Researcher: A phenylalanine beside an aspartate on one helix marks our site on the target, an antitoxin SocA-like Panacea domain-containing protein.

The target sequence is: MSKKYYFENVDELVQHLIFKYKELSPLKLQKSLYFLFAFYAGNYQISEEQGVAESDYDYPKYLFKADFEAWTYGPVIRHVYDKNKKDEYMAKEFNFEGNENSEISKFIDDVSEMIMAKSDFALVDRSHDDKAWKDAIAIGNSSPMSEEVIANEYKELFKNMG

The starting minibinder, of 64 residues, is: MTLEEIIEKLQKLLDEGDIEGIKENVEVFAAILVGISPEELSNEQLEAAYQMYEKTRKKVRENQ

A model of the two together, with the target as the first chain:
């Protein structure tokens, strides 16, 4: 049975990002997690849908379990917010063993570099265009966002960029 | 700077039409907001923050 999530615990990805980026603001951390999750769904789910020949590697459906809530300044994983505010994370590089994992490592690096190049407000602004955030914030602040809605929206966006 | 102070400053910049001032101060606004969980704010404070966010977002997009 293929894995549903690449990272069993999002804390592993958080610590990897803190390892890679010397000054990772709380907002940059949360937006990195959001856009990594969304871009992963767009990149890897669209490849399967387009009927590309089966690769030797069966990529997990999602990069991690997306427990995002809709906050005023965009999507936030509350567990991560709380731990980061308590200074409970360490800088710790994740071990990407195997050839298939080097593609995931490169994906993470590429997307993270794009995120780090943008201002905090620009990232918030972009996240507010997404249906998953709009639907959740309309229910109320801190309402849960659906990982499936996030993934499906980005799958559609990436299909239309082609 | 408090949430109320940055909201007041952004309103003044909006009234003056100071686009560069707005662009600079929305980053301060974002930094202040990320330091506060929603439960730490009253409903009135949340609404004020949301309204100011929407006003500044609109203005920044119009002037890109």
């Amino acid at each position: 049975m293929s894995k549903k999530y690449y990272f069993e615990n999002v804390d592993e990805l958080v610590q990897h990002l803190i390892f890679k980026y010397k000054e990772l603001s709380p907002l940059k951390l949360q937006k990195s997690l959001y856009f990594l999750f969304a871009f992963y769904a767009g990149n890897y789910q669209i490849s399967e849908e387009q009927g590309v020949a089966e690769s030797d590697y069966d990529y997990p459906k999602y990069l991690f379990k997306a427990d995002f809530e809709a906050w005023t300044y965009g999507p936030v994983i509350r567990h991560v917010y709380d731990k980061n505010k308590k200074d409970e994370y360490m800088a710790k590089e994740f071990n990407f063993e195997g050839n298939e994992n080097s593609e995931i490592s490169k994906f993470i690096d590429d997307v993270s570099e794009m995120i780090m190049a943008k201002s905090d407000f620009a990232l918030v602004d972009r996240s507010h265009d997404d249906k998953a955030w709009k639907d959740a914030i309309a229910i109320g602040n801190s309402s849960p966002m659906s990982e499936e809605v996030i993934a499906n929206e980005y799958k559609e966006l990436f299909k239309n960029m082609g | 700077m408090t949430l109320e102070e940055i909201i007041e400053k952004l309103q003044k910049l909006l009234d003056e039409g100071d686009i560069e001032g707005i662009k600079e101060n929305v980053e301060v606004f974002a930094a202040i907001l990320v330091g506060i969980s929603p439960e730490e704010l009253s409903n009135e404070q949340l609404e004020a923050a949301y309204q100011m966010y929407e006003k500044t977002r609109k203005k920044v997009r119009e002037n890109q």

How are mutations to the binder judged?

Modeller: Each trial is compared with the baseline, the best design so far. All structures and outcomes are computed, with no experimental confirmation.

Researcher: Take Y53I, in helix 3. The start has no reliable bound pose, so its contacts are unknown. Is the mutation predicted to be a help, a hindrance, or neither?

Modeller: A hindrance. The variant has no reliable pose either, so contacts cannot explain why.

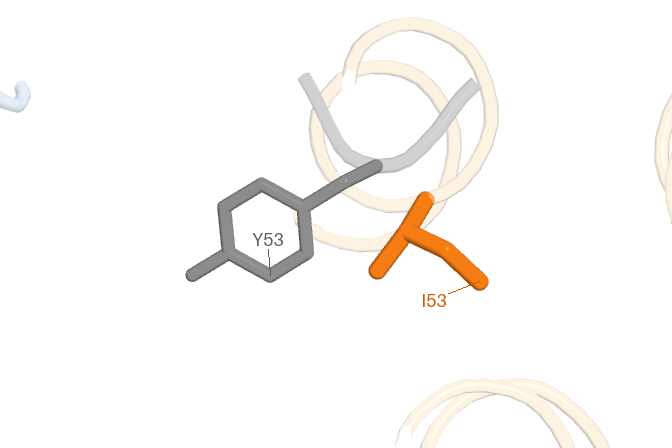
Y53I, with the old binder laid onto the new pose and no target residue near enough to draw; close-ups show old side chains gray, new ones orange and target residues blue. Dashes in these pictures mark polar contacts in a single prediction; some don't hold up in repeat predictions, and the text doesn't count them.

Researcher: Does L46M, also in helix 3, favour predicted binding or disfavour it?

Modeller: Neither, it seems. Methionine is hydrophobic like leucine but more flexible, and the binder's placement stays uncertain.

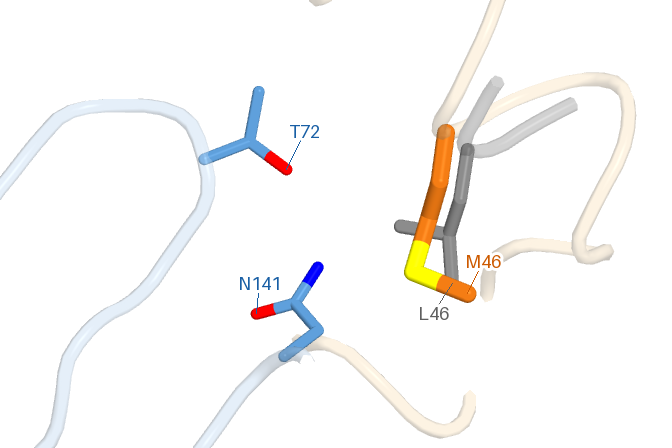
L46M, with target T72 and N141.

Researcher: What happens to modelled binding if we go with I36L, in the loop between helices 2 and 3?

Modeller: It's roughly unchanged. The side chain's branch point moves, and the pose remains unresolved.

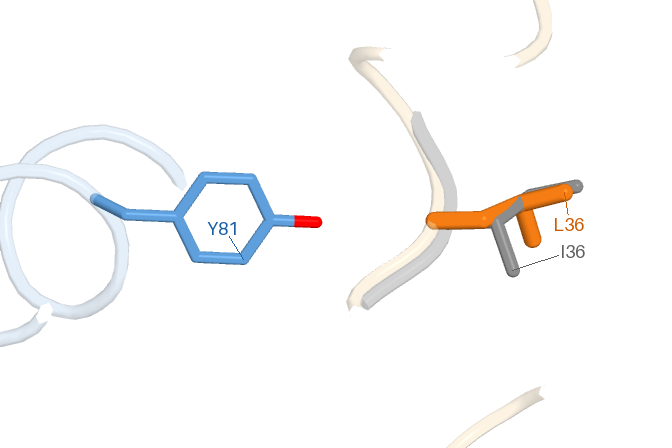
I36L, with target Y81.

Researcher: What's the verdict on I36M+R57P, in the loop and helix 3?

Modeller: Unfavourable: weaker predicted binding, again without a dependable pose. Proline lacks the backbone NH a helix uses and may disrupt helix 3, but the two effects aren't separated.

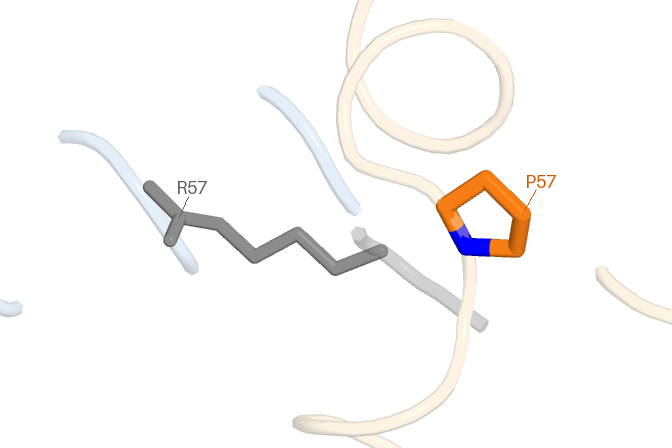
R57P, with the old binder laid onto the new pose and no target residue near enough to draw.

Researcher: Is V34Q, in helix 2, expected to help or hinder?

Modeller: Neither, really. A polar amide replaces a small hydrophobic group, and the docking is still uncertain.

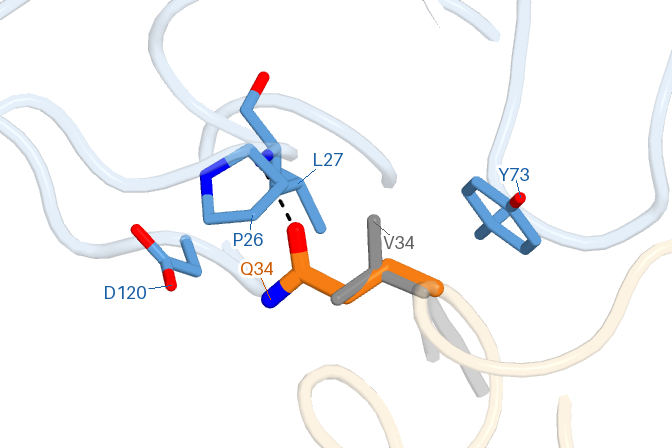
V34Q, with target P26, L27, Y73 and D120.

Researcher: Does V26A, earlier in that helix, favour binding or disfavour it?

Modeller: Neither, in the prediction. There are no trustworthy contacts to interpret, and the start remains the baseline.

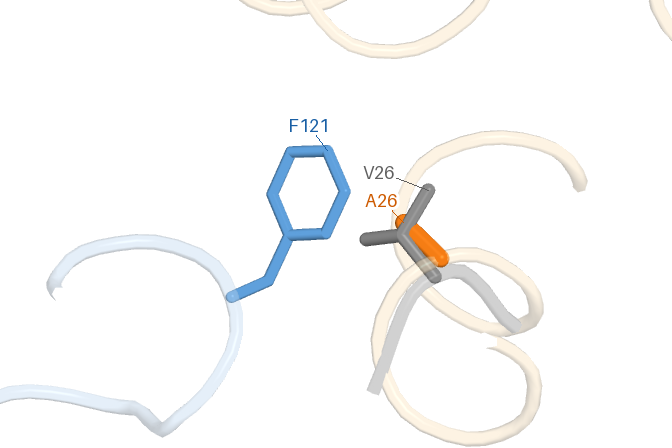
V26A, with target F121.

Researcher: What happens if we go with A30I, in helix 2 as well?

Modeller: Predicted binding improves greatly, and this becomes the baseline. The binder now takes a well-defined pose, with I30 against target L27, D120, F121 and V124. Isoleucine probably fills a largely hydrophobic patch that alanine's single methyl group cannot cover.

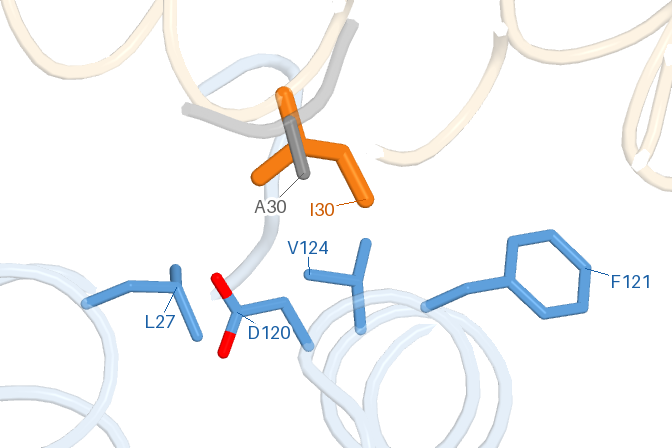
A30I, with target L27, D120, F121 and V124.

Researcher: In this baseline, binder V26 rests against target F121. What's the verdict on V26A here?

Modeller: Unfavourable: weaker modelled binding. A26 still touches F121, but binder I30 loses target D120, and binder L33 loses target T72 and Y73, despite gains elsewhere. With a defined interface to disturb, the smaller side chain may shift how helix 2 sits.

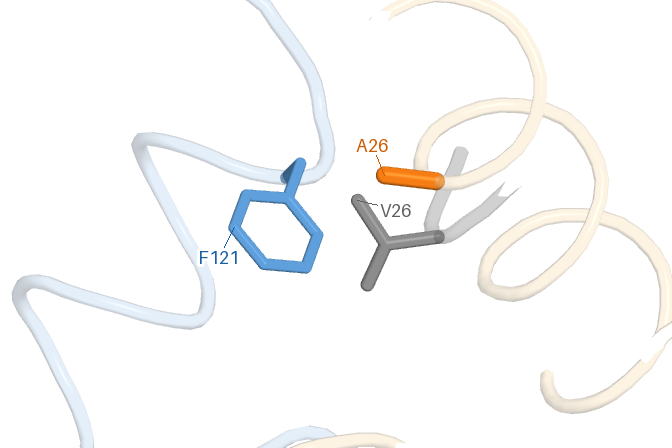
V26A, with target F121.

Researcher: In helix 3, Y50 lies against target W133 and I137, and binder E54 hydrogen-bonds to target H128. Is Y50F+E54T a help, a hindrance, or neither?

Modeller: A predicted hindrance. F50 keeps both partners, but T54 makes no lasting contact, and binder R57 stops packing against H128. Threonine may be too short to reach the histidine, though the loss of tyrosine's hydroxyl could also matter.

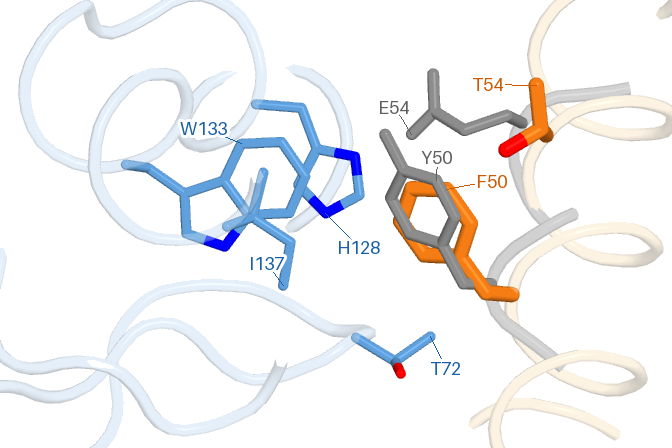
Y50F+E54T, with target T72, H128, W133 and I137.

Researcher: Binder E27, in helix 2, hydrogen-bonds to target S119 and the F121 backbone, and packs against F121, close to the like charge of D120. Does E27V favour binding or disfavour it?

Modeller: The prediction disfavours it. V27 has no consistent target contact, and binder Y53 loses F121. Valine's side chain cannot hydrogen-bond, and those bonds apparently outweigh any repulsion from D120.

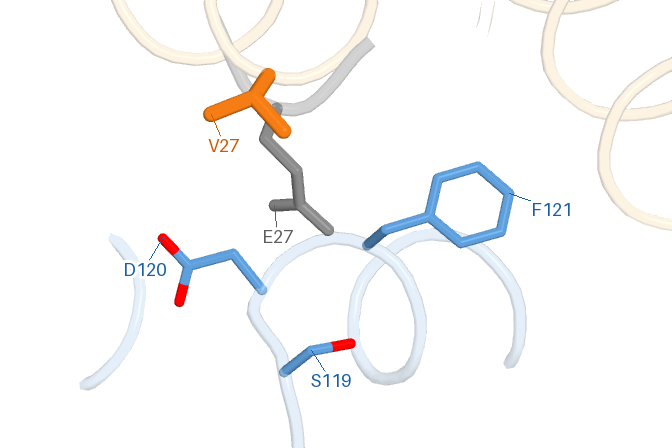
E27V, with target S119, D120 and F121.

Researcher: Binder V34 nestles against target P26, L27 and Y73, while its backbone hydrogen-bonds to target Y81. What happens with V34W?

Modeller: Predicted binding gets much weaker, and the binder can no longer be placed reliably. The bulky indole probably doesn't fit the space valine occupies.

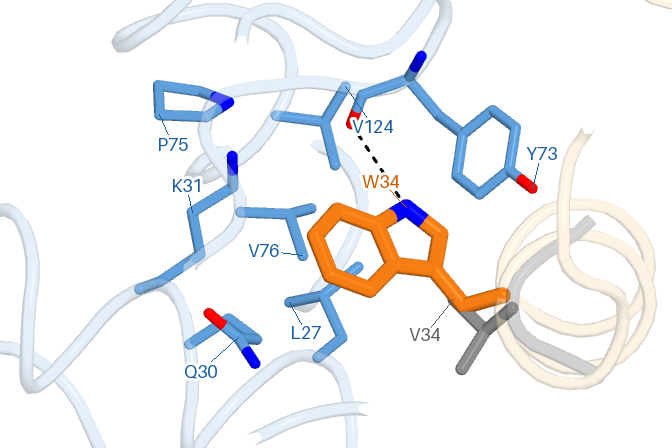
V34W, with target residues including L27, Y73 and V124.

Researcher: In the binder's loop, the S37 backbone hydrogen-bonds to target Y81, and P38 sits against target W71. What's the verdict on S37V+P38F?

Modeller: Strongly unfavourable: far weaker computed binding, with no dependable pose. Losing proline's rigidity may reshape the loop, or the larger side chains may crowd it. Neither mutation can be blamed alone.

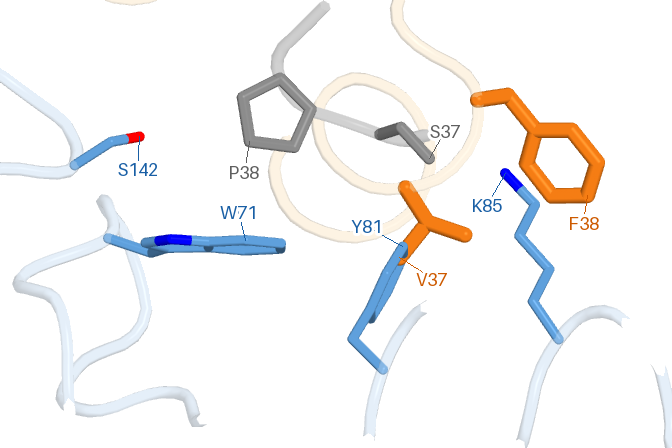
S37V+P38F laid onto the earlier design's pose, with target W71, Y81, K85 and S142.

Researcher: Binder I30 covers target L27, D120, F121 and V124, while binder L46 only grazes target T72 and N141. Would I30L+L46V help or hinder?

Modeller: Neither, as modelled, so the baseline stands. L30 keeps the same partners and V46 packs against N141. Elsewhere, hydrogen bonds to the target backbone appear while a salt bridge and some packing go. Leucine seems to suit the patch too, although the mutations could offset each other.

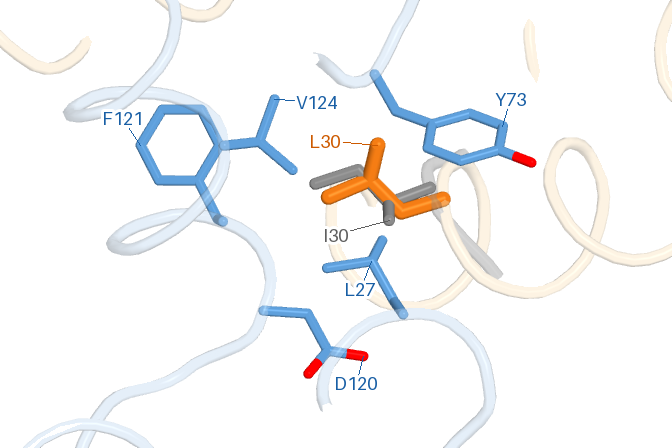
I30L, with target L27, Y73, D120, F121 and V124.

Researcher: L33, in binder helix 2, leans on target T72 and Y73, and E39, in the binder's loop, forms a salt bridge with target R78. Does L33V+E39R favour binding or disfavour it?

Modeller: It heavily disfavours predicted binding, and the pose becomes uncertain. Arginine would put a positive charge by R78, while valine has less reach than leucine and suits helices less. Either or both could be responsible.

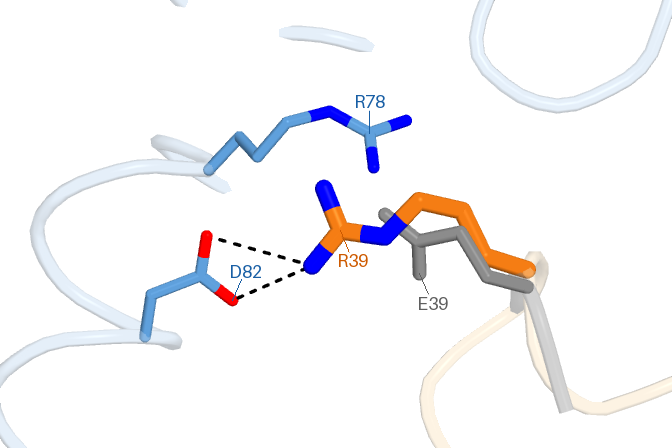
E39R, with target R78 and D82.

Researcher: Binder S37 meets target Y81 through its own backbone, and V60, in helix 3, touches target F121. What happens with S37Y+V60L?

Modeller: Predicted binding improves, and both join the baseline. Y37 packs against target Y81 and K85 and hydrogen-bonds to D82, while L60 stays on F121. Among other shifts, binder E40 loses its salt bridge to K85. Tyrosine's ring and hydroxyl plausibly suit this partly aromatic, partly charged surface, but leucine may contribute too.

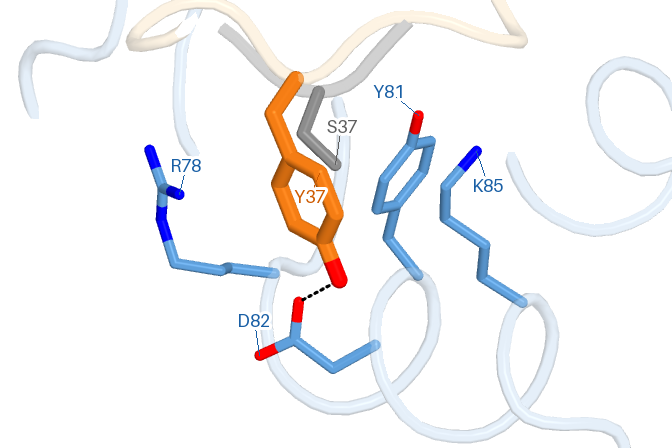
S37Y, with target R78, Y81, D82 and K85.

Researcher: Binder Y53 now contacts target F121, V124 and H128 and hydrogen-bonds to the D125 backbone. What's the verdict on Y53I in this setting?

Modeller: Favourable: much stronger predicted binding, and it is carried forward. I53 gives up the hydrogen bond, keeps the packing partners and adds target T72 and Y73. Binder Y50 regains target W133 and binder E54 bonds to H128, though helix 2 sheds some contacts. The more compact side chain may let helix 3 seat better. Since Y53I hurts the starting design, its benefit probably depends on the mutations adopted in between.

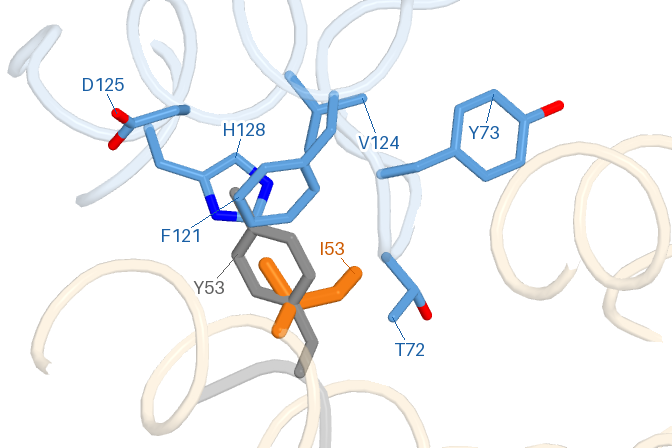
Y53I, with target T72, Y73, F121, V124, D125 and H128.

Researcher: Binder E27 now hydrogen-bonds to target S119 and the backbone of D120 and F121, and touches F121. Is E27D a help, a hindrance, or neither?

Modeller: Neither, by prediction, so E27 stays. D27 packs against D120 and retains the F121 backbone bond. A shorter carboxylate seems to preserve enough of the polar contact that valine cannot supply.

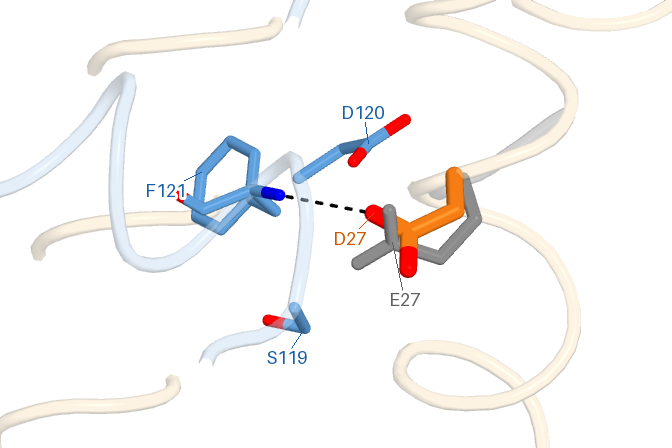
E27D, with target S119, D120 and F121.

Researcher: T56, in binder helix 3, also lies against target F121. Does T56I favour modelled binding or disfavour it?

Modeller: Neither, it seems, and threonine is kept. I56 touches the same residue, so its extra hydrophobic surface apparently adds little.

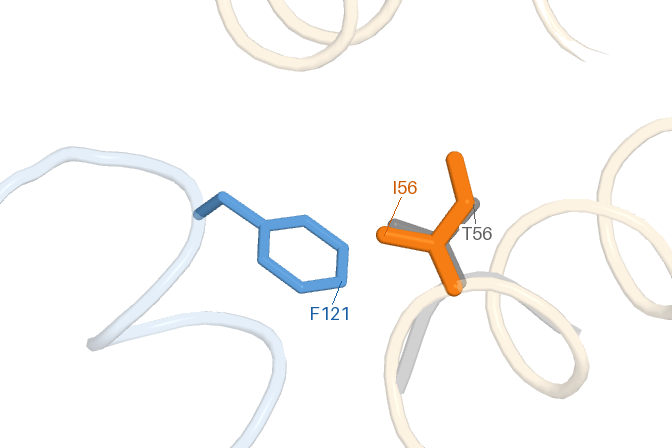
T56I, with target F121.

Researcher: Binder V26 still contacts target F121. What happens with V26A on this baseline?

Modeller: Nothing really; predicted binding is roughly unchanged, and valine stays. A26 keeps F121, while binder E27 shifts its packing from F121 to target S119 and D120. Perhaps this interface is now supported well enough elsewhere to tolerate the trimming.

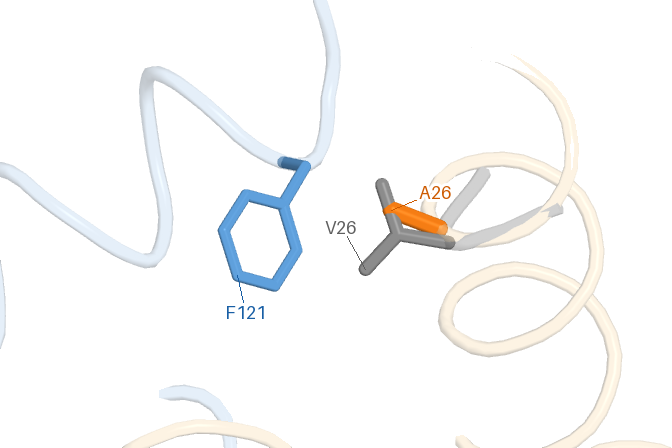
V26A, with target F121.

Researcher: Which design comes out best overall?

Modeller: The one carrying A30I+S37Y+Y53I+V60L. Its interface is confidently modelled, and it is predicted to bind far better than the start.

Its sequence is: MTLEEIIEKLQKLLDEGDIEGIKENVEVFIAILVGIYPEELSNEQLEAAYQMIEKTRKKLRENQ

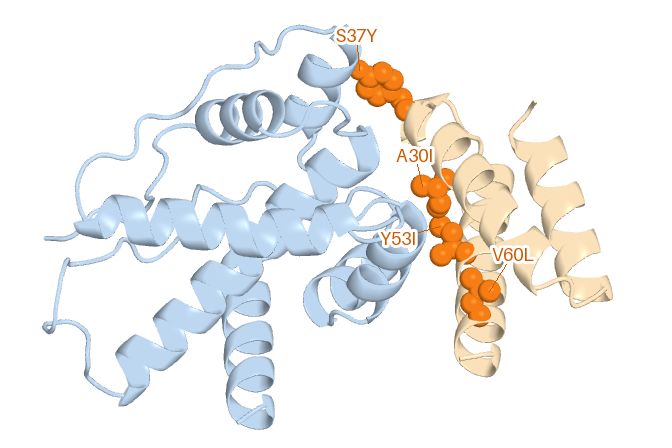
The final complex, with the target pale blue, the binder pale orange and side chains that differ from the start as orange spheres.

Researcher: So what does this target want from a binder?

Modeller: The predictions favour medium-sized aliphatic side chains at binder positions 30 and 53, against target F121 and V124. Isoleucine at 30 establishes the pose, and leucine may also serve. Isoleucine at 53 pays off once the surrounding interface is in place. Binder V26, T56 and L60 also flank F121, while binder L33 and V34 cover target Y73.

Around that core, they favour a carboxylate at binder position 27 to bond with the target backbone, and Y37, tested together with L60, against target Y81, D82 and K85. In the best design, binder E39 pairs with target R78, binder E54 bonds to target H128, and binder R57 and R61 pair with target D125 and D129.

They argue against tryptophan at binder position 34 and valine at 27. With less certainty, because these mutations come in pairs, they also discourage proline within helix 3, replacing binder P38, shortening the side chain at 33 or 54, and reversing the charge at 39.